# Tuning a nanobody against a DUF551 protein

The target is a DUF551 domain-containing protein, and the sequence shown may be only one domain of it.

Target sequence: MIECMRTVARKPEFGRWIPVSERLPDPETEVLITARRKYKSGRCVDTITTALYEDGNISERDSCWNWVDIDGEYDEENDCYIVPEGWWENRHFNPDEVYNNLVDDEVIAWMPLPEPYRESEEK

Starting nanobody (VHH): QVQLQESGGGLVQPGGSLRLSCAASGFTEDINAMRWYRQAPGEEREFVAFIKWSGDRTNYADSVKGRFTISRDNGKNTLYLQMNSLKPEDTAVYFCVAETYSYDYSWGQGTQVTVSS

Predicted structure:
Amino acid sequence: MIECMRTVARKPEFGRWIPVSERLPDPETEVLITARRKYKSGRCVDTITTALYEDGNISERDSCWNWVDIDGEYDEENDCYIVPEGWWENRHFNPDEVYNNLVDDEVIAWMPLPEPYRESEEK
Amino acid sequence: QVQLQESGGGLVQPGGSLRLSCAASGFTEDINAMRWYRQAPGEEREFVAFIKWSGDRTNYADSVKGRFTISRDNGKNTLYLQMNSLKPEDTAVYFCVAETYSYDYSWGQGTQVTVSS
Repeated sequence: MIECMRTVARKPEFGRWIPVSERLPDPETEVLITARRKYKSGRCVDTITTALYEDGNISERDSCWNWVDIDGEYDEENDCYIVPEGWWENRHFNPDEVYNNLVDDEVIAWMPLPEPYRESEEK
Repeated sequence: QVQLQESGGGLVQPGGSLRLSCAASGFTEDINAMRWYRQAPGEEREFVAFIKWSGDRTNYADSVKGRFTISRDNGKNTLYLQMNSLKPEDTAVYFCVAETYSYDYSWGQGTQVTVSS
């Protein structure tokens, strides 16, 4: 059973972790990630959060996220900044601060988000 | 689990400078980012400056850009705010804030800065 899943290339679906060593999600797609924090003691802690992968090829202007004060390369031809490659999360910090946080921990796996809950549409 | 202690506040004339310090202790390895906030009497808390703890990424409120500098001392787990060209409008209690990787946050007790002629 496990080996069958390992040998089949499949569309990502909710409920199955995909190692980053196998493949990365499409850029601009928010997913669940497992991030590994390594401490000086040698202890590791694995955590889950949502993040968006960026491959270094999209401008802050064209992104589906609102980017503020990123340290990206300037694209002279288009007069815009390129979002740096990496795993990014939006963090909320009161009172009303939302900011783009580059994930420092090692991202080891990802999984697509499920569809949102939907009520019956009746009026 | 992160404890914060501010210092360096005081009374200063307009155009003067102050340097605030914030010493972090406890589980400082969990710090993701640090901030300065301020609150004037009768006002809501206001963002001042941000620094990512792992790198050089910083952000500032428009009202302080070019006058204030946030920085850190890696060896001492200490956050700084260098405040230059101070104005009466900068009068407030200044708070150090730590945000952890696990979305917890800690606030210092605050240090008073008064800019008065």

The target's site combines aromatic and basic strand residues, including R37, Y39, R43, R91, F93 and Y99, with loops carrying the acidic D69, D71 and D104.

All structures and binding outcomes here come from computation, not measurement. Numbering runs sequentially along each chain rather than following an antibody scheme. Each step makes replacements in the baseline, the best binder so far.

## Step 1

Binder N32 hydrogen-bonds to target Y99 and N101, while R57 and N59 rest against target I70 and D69, respectively. What does N32->S/R57->N/N59->M do?

Result: The variant ranks far lower, and no reliable binding arrangement emerges. Lost contacts in two binder loops may be responsible, but their effects cannot be separated.

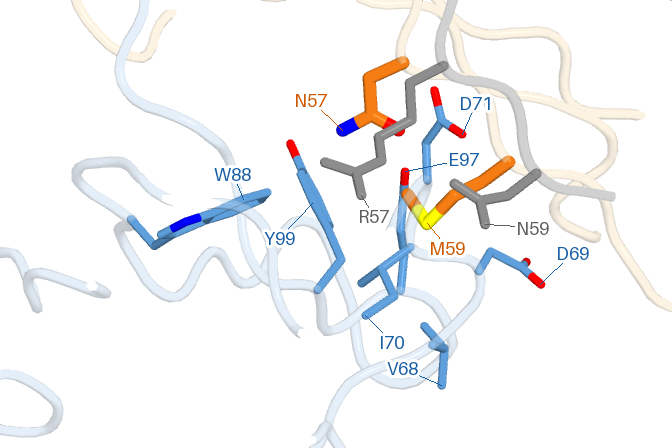
R57->N and N59->M near target D69, I70 and D71, with old side chains gray, new ones orange and target residues blue. Each close-up shows one of several predicted models, with close polar atoms joined by dashes; the text counts only contacts that most of the models share.

## Step 2

Binder S54 and Y101 hydrogen-bond to target D104, and Y101 also touches target R37 and R91. With N32 again bonded to target Y99 and N101, how does N32->S/S54->T/Y101->D fare?

Result: It comes out far behind in the prediction, with its placement uncertain. An aspartate near target D104 could be repelled, though this replacement is not tested alone.

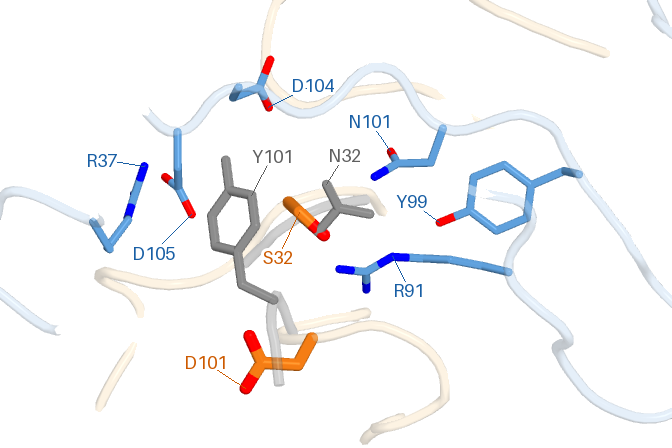
Y101->D and N32->S, overlaid on the earlier pose, near target R37, R91, N101 and D104.

## Step 3

Binder Y103 hydrogen-bonds to target T49 and E89 and lies against R91. What follows from Y103->E?

Result: The ranking is about the same, so the baseline stays. Glutamate keeps the contact with target R91 and bonds to the backbone of H92, perhaps offsetting the lost tyrosine bonds.

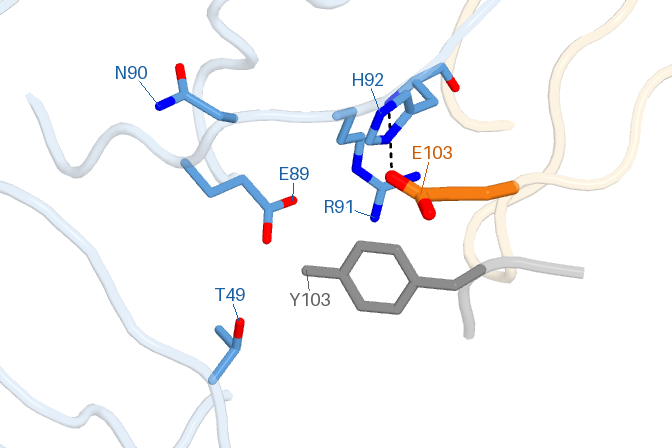
Y103->E beside target T49, E89, R91 and H92.

## Step 4

Binder R57 touches target I70, binder Y103 meets target T49, E89 and R91, and binder D104 has no steady partner. What about R57->K/Y103->R/D104->S?

Result: This design ranks far worse and cannot be placed reliably. One possible cause is the new arginine's positive charge beside target R91.

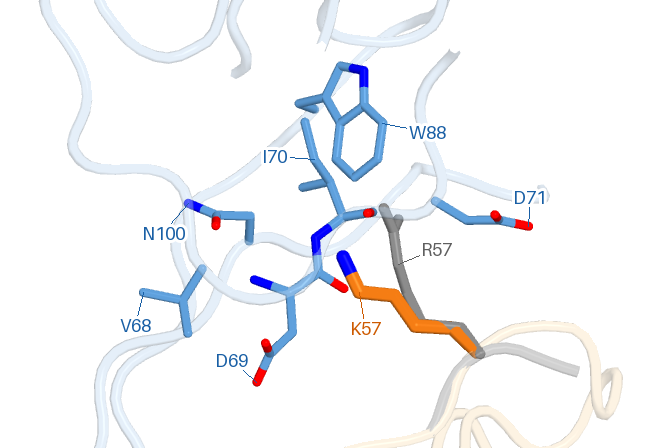
R57->K, overlaid on the earlier pose, near target D69, I70 and D71.

## Step 5

Binder N32 bonds to target Y99 and N101, N59 touches target D69, and Y103 bonds to target T49 and E89. How does N32->F/N59->K/Y103->E compare?

Result: It is predicted to bind far more tightly and becomes the baseline. F32 lies against target R91 and N101, K59 bonds to the backbone of target D69, and E103 bonds to target H92. Elsewhere, binder E29 and R57 gain salt bridges to target R43 and D71, respectively. Since Y103->E alone changes little, the gain probably involves the other replacements or the combination.

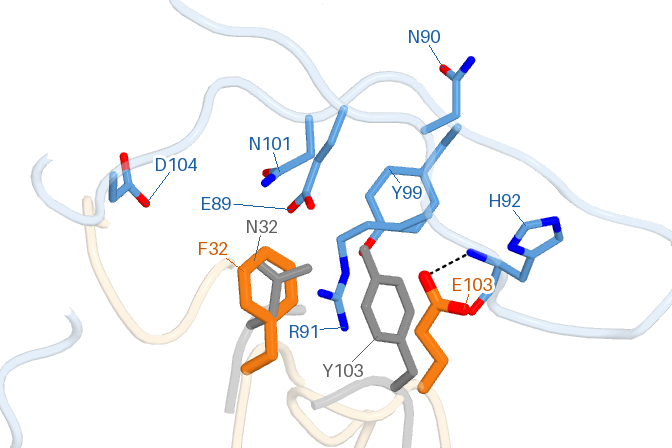
Y103->E and N32->F around target R91, H92, Y99 and N101.

## Step 6

Binder Y105, in CDR3, sits against target F93 and N94. What is the effect of Y105->V?

Result: The design ranks higher, and V105 is carried forward. Valine retains only the contact with target F93, suggesting that a compact nonpolar group is enough here.

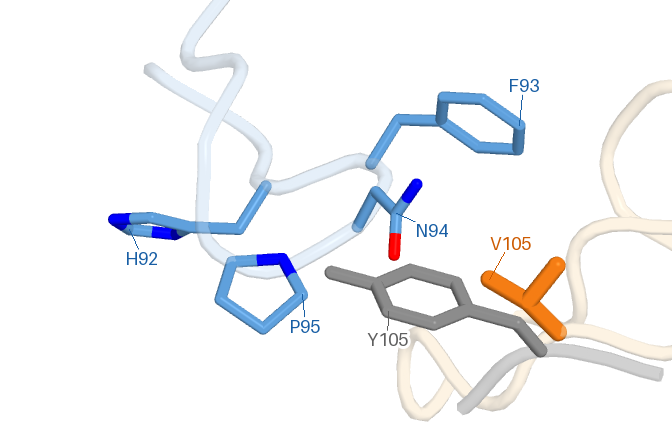
Y105->V beside target F93 and N94.

## Step 7

Binder V97, also in CDR3, touches target F93. Does V97->I matter?

Result: The prediction is essentially level, and the baseline keeps valine. Isoleucine still meets target F93, so there appears to be room for its extra carbon.

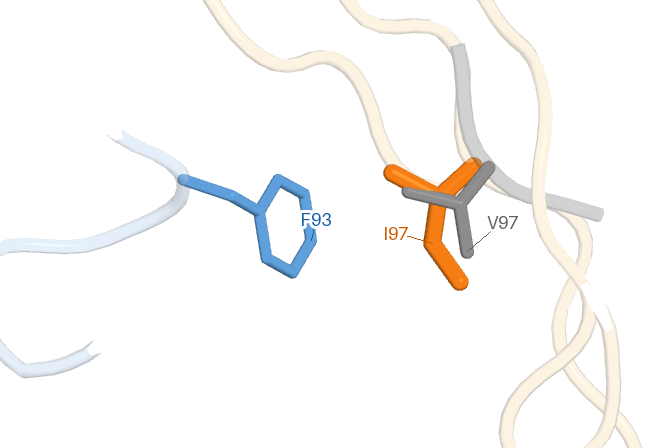
V97->I next to target F93.

## Step 8

At that same contact between binder V97 and target F93, what does V97->L do?

Result: Leucine ranks far lower and makes no steady target contact. Valine and isoleucine both branch at the beta carbon while leucine branches farther out, so shape probably matters more than size.

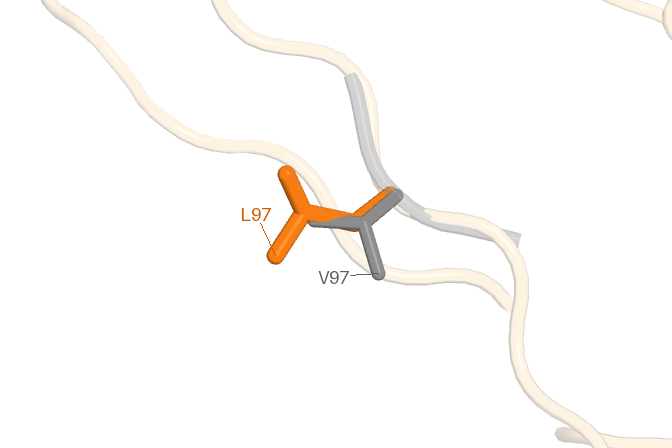
V97->L, with the old binder overlaid on the new pose and no target residue near enough to draw.

## Step 9

Binder E29 and E99 form salt bridges with target R43 and R91, respectively, and E103 bonds to the backbone of target H92. What happens with E29->L/E99->Y/E103->N?

Result: The variant falls far behind in the prediction, without a dependable pose. Removing three acids plausibly spoils the match to the site's arginines.

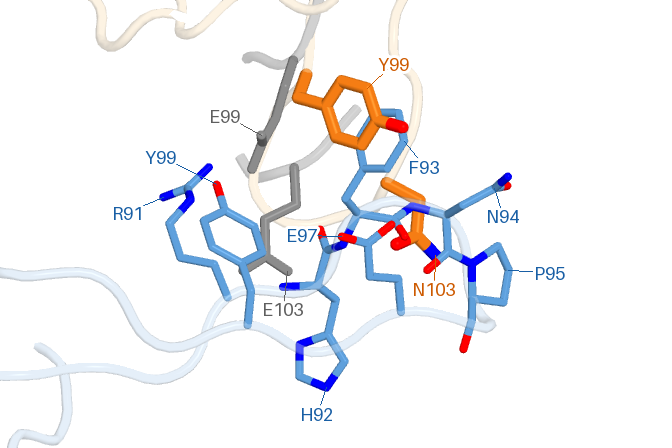
E99->Y and E103->N, overlaid on the earlier pose, near target R91, H92, F93 and Y99.

## Step 10

Binder W53 has no steady partner, K59 bonds to the backbone of target D69, and Y101 rests on target R37 and Y39. How does W53->Y/K59->N/Y101->R fare?

Result: It is predicted to bind far more weakly. N59 only grazes the target, and R101 reaches target D105 but sits close to the positive R37. Repulsion and lost aromatic packing may outweigh the new salt bridge.

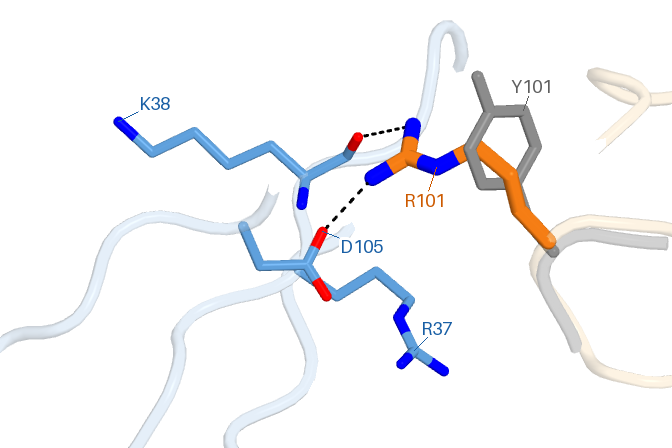
Y101->R near target R37, K38 and D105, with the old binder overlaid on the new pose.

## Step 11

Binder R35, in CDR1, lies against target F93. What comes of R35->F?

Result: The design ranks far worse. Phenylalanine still touches target F93, while binder E99 stops doing so. That small shift does not readily explain so large a drop.

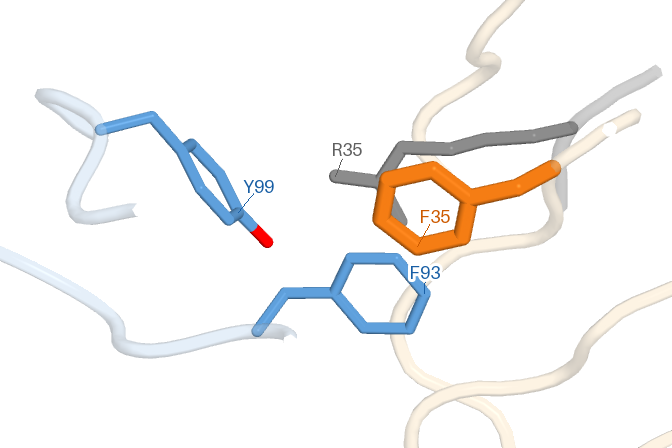
R35->F near target F93 and Y99.

## Step 12

Binder D30 brushes target Y39, F50 rests on target Y99, and R57 pairs with target D71. Where does D30->I/F50->L/R57->G land?

Result: It ranks far lower, with no trustworthy pose. Giving up an aromatic contact and a salt bridge together is a likely cause.

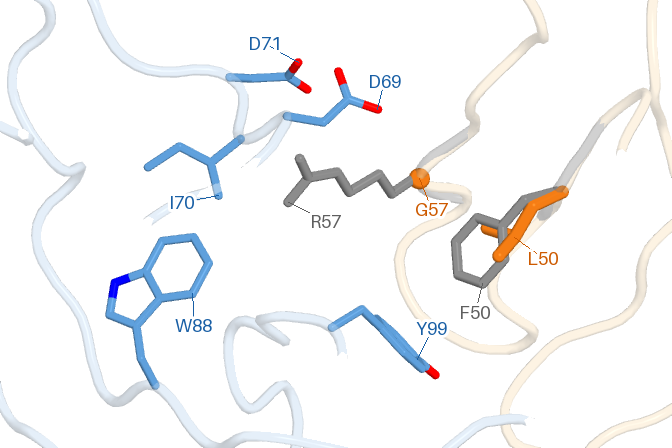
R57->G and F50->L, overlaid on the earlier pose, near target D71 and Y99.

## Step 13

Binder F32 covers target R91 and N101, R35 touches target F93, and the T100 backbone bonds to target R91. What does F32->D/R35->V/T100->E bring?

Result: The prediction puts it far behind and leaves its position unresolved. Extra acids near target R91 apparently cannot make up for the side chains removed.

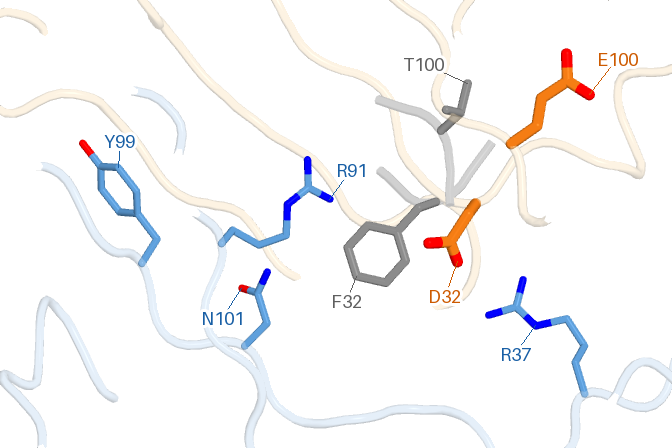
F32->D and T100->E near target R37, R91 and N101.

## Step 14

Binder F32 meets target R91 and N101, F50 meets target Y99, and G55 skims target D104. How does F32->N/F50->Y/G55->N compare?

Result: Predicted binding is far weaker. N32 regains its bonds to target Y99 and N101, Y50 still touches target Y99, and N55 grazes target L102. Losing the F32 ring may contribute, as may binder E103's lost contact with target H92.

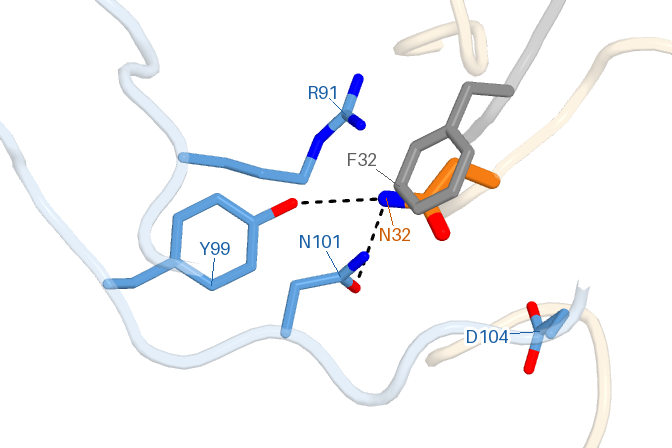
F32->N among target R91, Y99 and N101.

## Step 15

Binder F32, T100 and Y101 all engage target R91, and the Y101 ring lies on target R37 and Y39. What about F32->Q/T100->Q/Y101->W?

Result: It ranks far worse. Both backbone bonds to target R91 survive, Q32 bonds to target N101, and W101 touches target R37, Y39 and T47. The contacts give no clear explanation, although F32 is again exchanged for a polar residue.

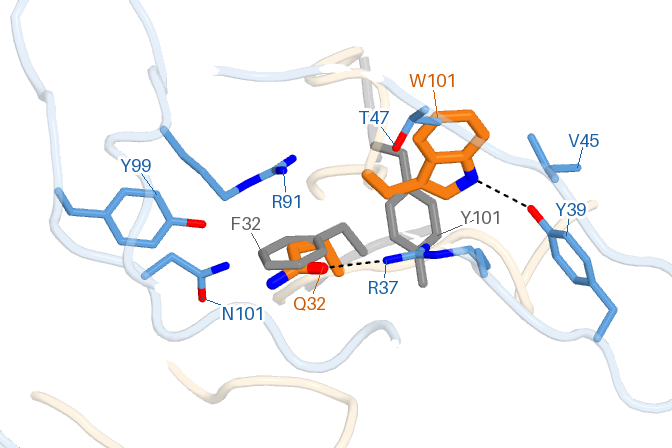
Y101->W and F32->Q near target R37, Y39, T47, R91 and N101.

## Step 16

Binder E29 pairs with target R43, K52 pairs with target D104, and E103 touches target R91 and H92. What follows from E29->M/K52->Q/E103->Y?

Result: The variant ranks far lower and finds no convincing fit. The loss of charged partners across all three binding loops probably contributes.

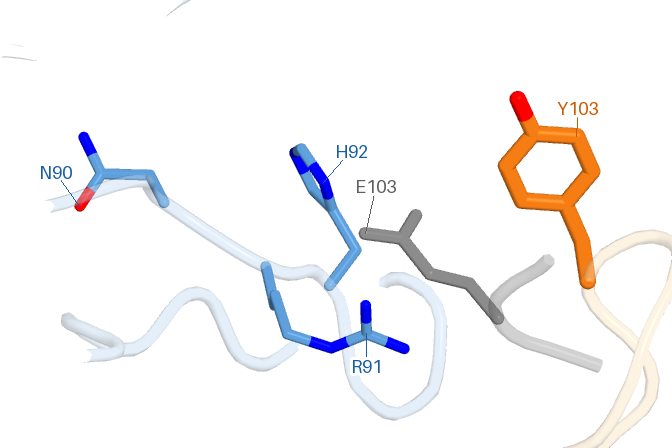
E103->Y, overlaid on the earlier pose, beside target N90, R91 and H92.

## Step 17

Binder E29 touches target Y39, hydrogen-bonds to S41 and forms a salt bridge with R43. What does E29->V do alone?

Result: Valine comes out far behind in the prediction, and the pose becomes uncertain. Its side chain can form neither polar interaction, suggesting that this part of the target needs an acid.

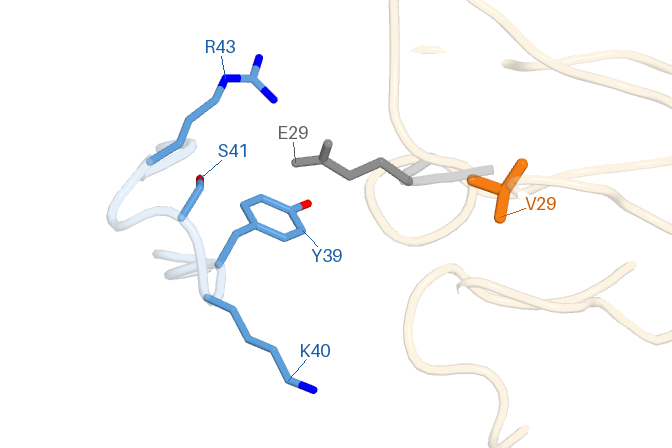
E29->V near target Y39, K40, S41 and R43.

## Step 18

Binder E29 engages target Y39, S41 and R43, D56 has no steady partner, and V97 touches target F93. How does E29->D/D56->S/V97->I fare?

Result: It ranks better and becomes the baseline. D29 keeps the glutamate's partners and adds bonds to the backbone of target K40 and S41. S56 bonds to target D104, and I97 stays on target F93. Binder D30 and R57 gain salt bridges to target R43 and D69, respectively. V97->I alone is neutral, so the shorter acid at 29 or the removal of a charge near target D104 may explain the gain.

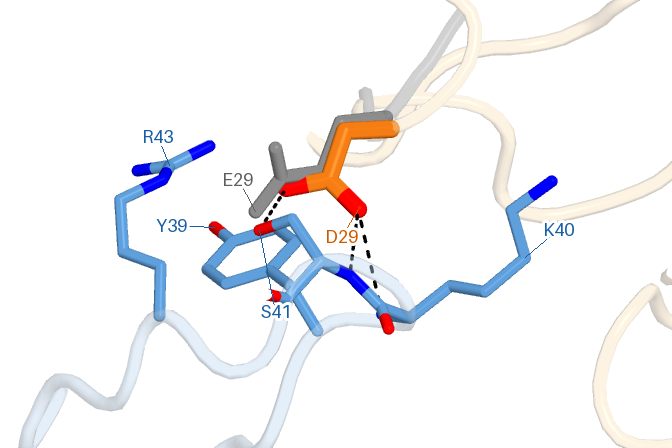
E29->D near target Y39, K40, S41 and R43.

## What this target wants

The best design carries E29->D/N32->F/D56->S/N59->K/V97->I/Y103->E/Y105->V. It ranks far higher than the start, and its interface is predicted with confidence.

Final sequence: QVQLQESGGGLVQPGGSLRLSCAASGFTDDIFAMRWYRQAPGEEREFVAFIKWSGSRTKYADSVKGRFTISRDNGKNTLYLQMNSLKPEDTAVYFCIAETYSEDVSWGQGTQVTVSS

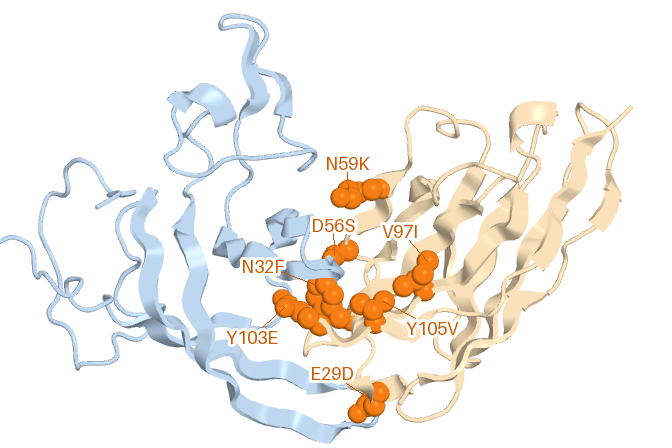
The whole final complex, with the target pale blue, the binder pale orange and side chains that differ from the start as orange spheres.

The predictions favor matching the target's charges patch by patch. Acids at binder 29 and 30 face target R43, while binder E99 and E103 meet target R91. On the acidic loops, binder K52, S54 and S56 engage target D104, and binder R57 pairs with target D69 and D71.

They also favor aromatic rings at binder 32, 50 and 101, with F32 against target R91 and N101, F50 against target Y99, and Y101 against target R37 and Y39. Target F93 is best served by binder R35 and Y37, valine or isoleucine at 97, and valine at 105.

The clearest things to avoid in the binder, each tested alone, are valine at 29, phenylalanine at 35 and leucine at 97. With less certainty, since the evidence comes from combined replacements, the predictions also disfavor polar residues at 32, charged ones at 101, and removing the salt-bridging side chains at 52, 57 and 99.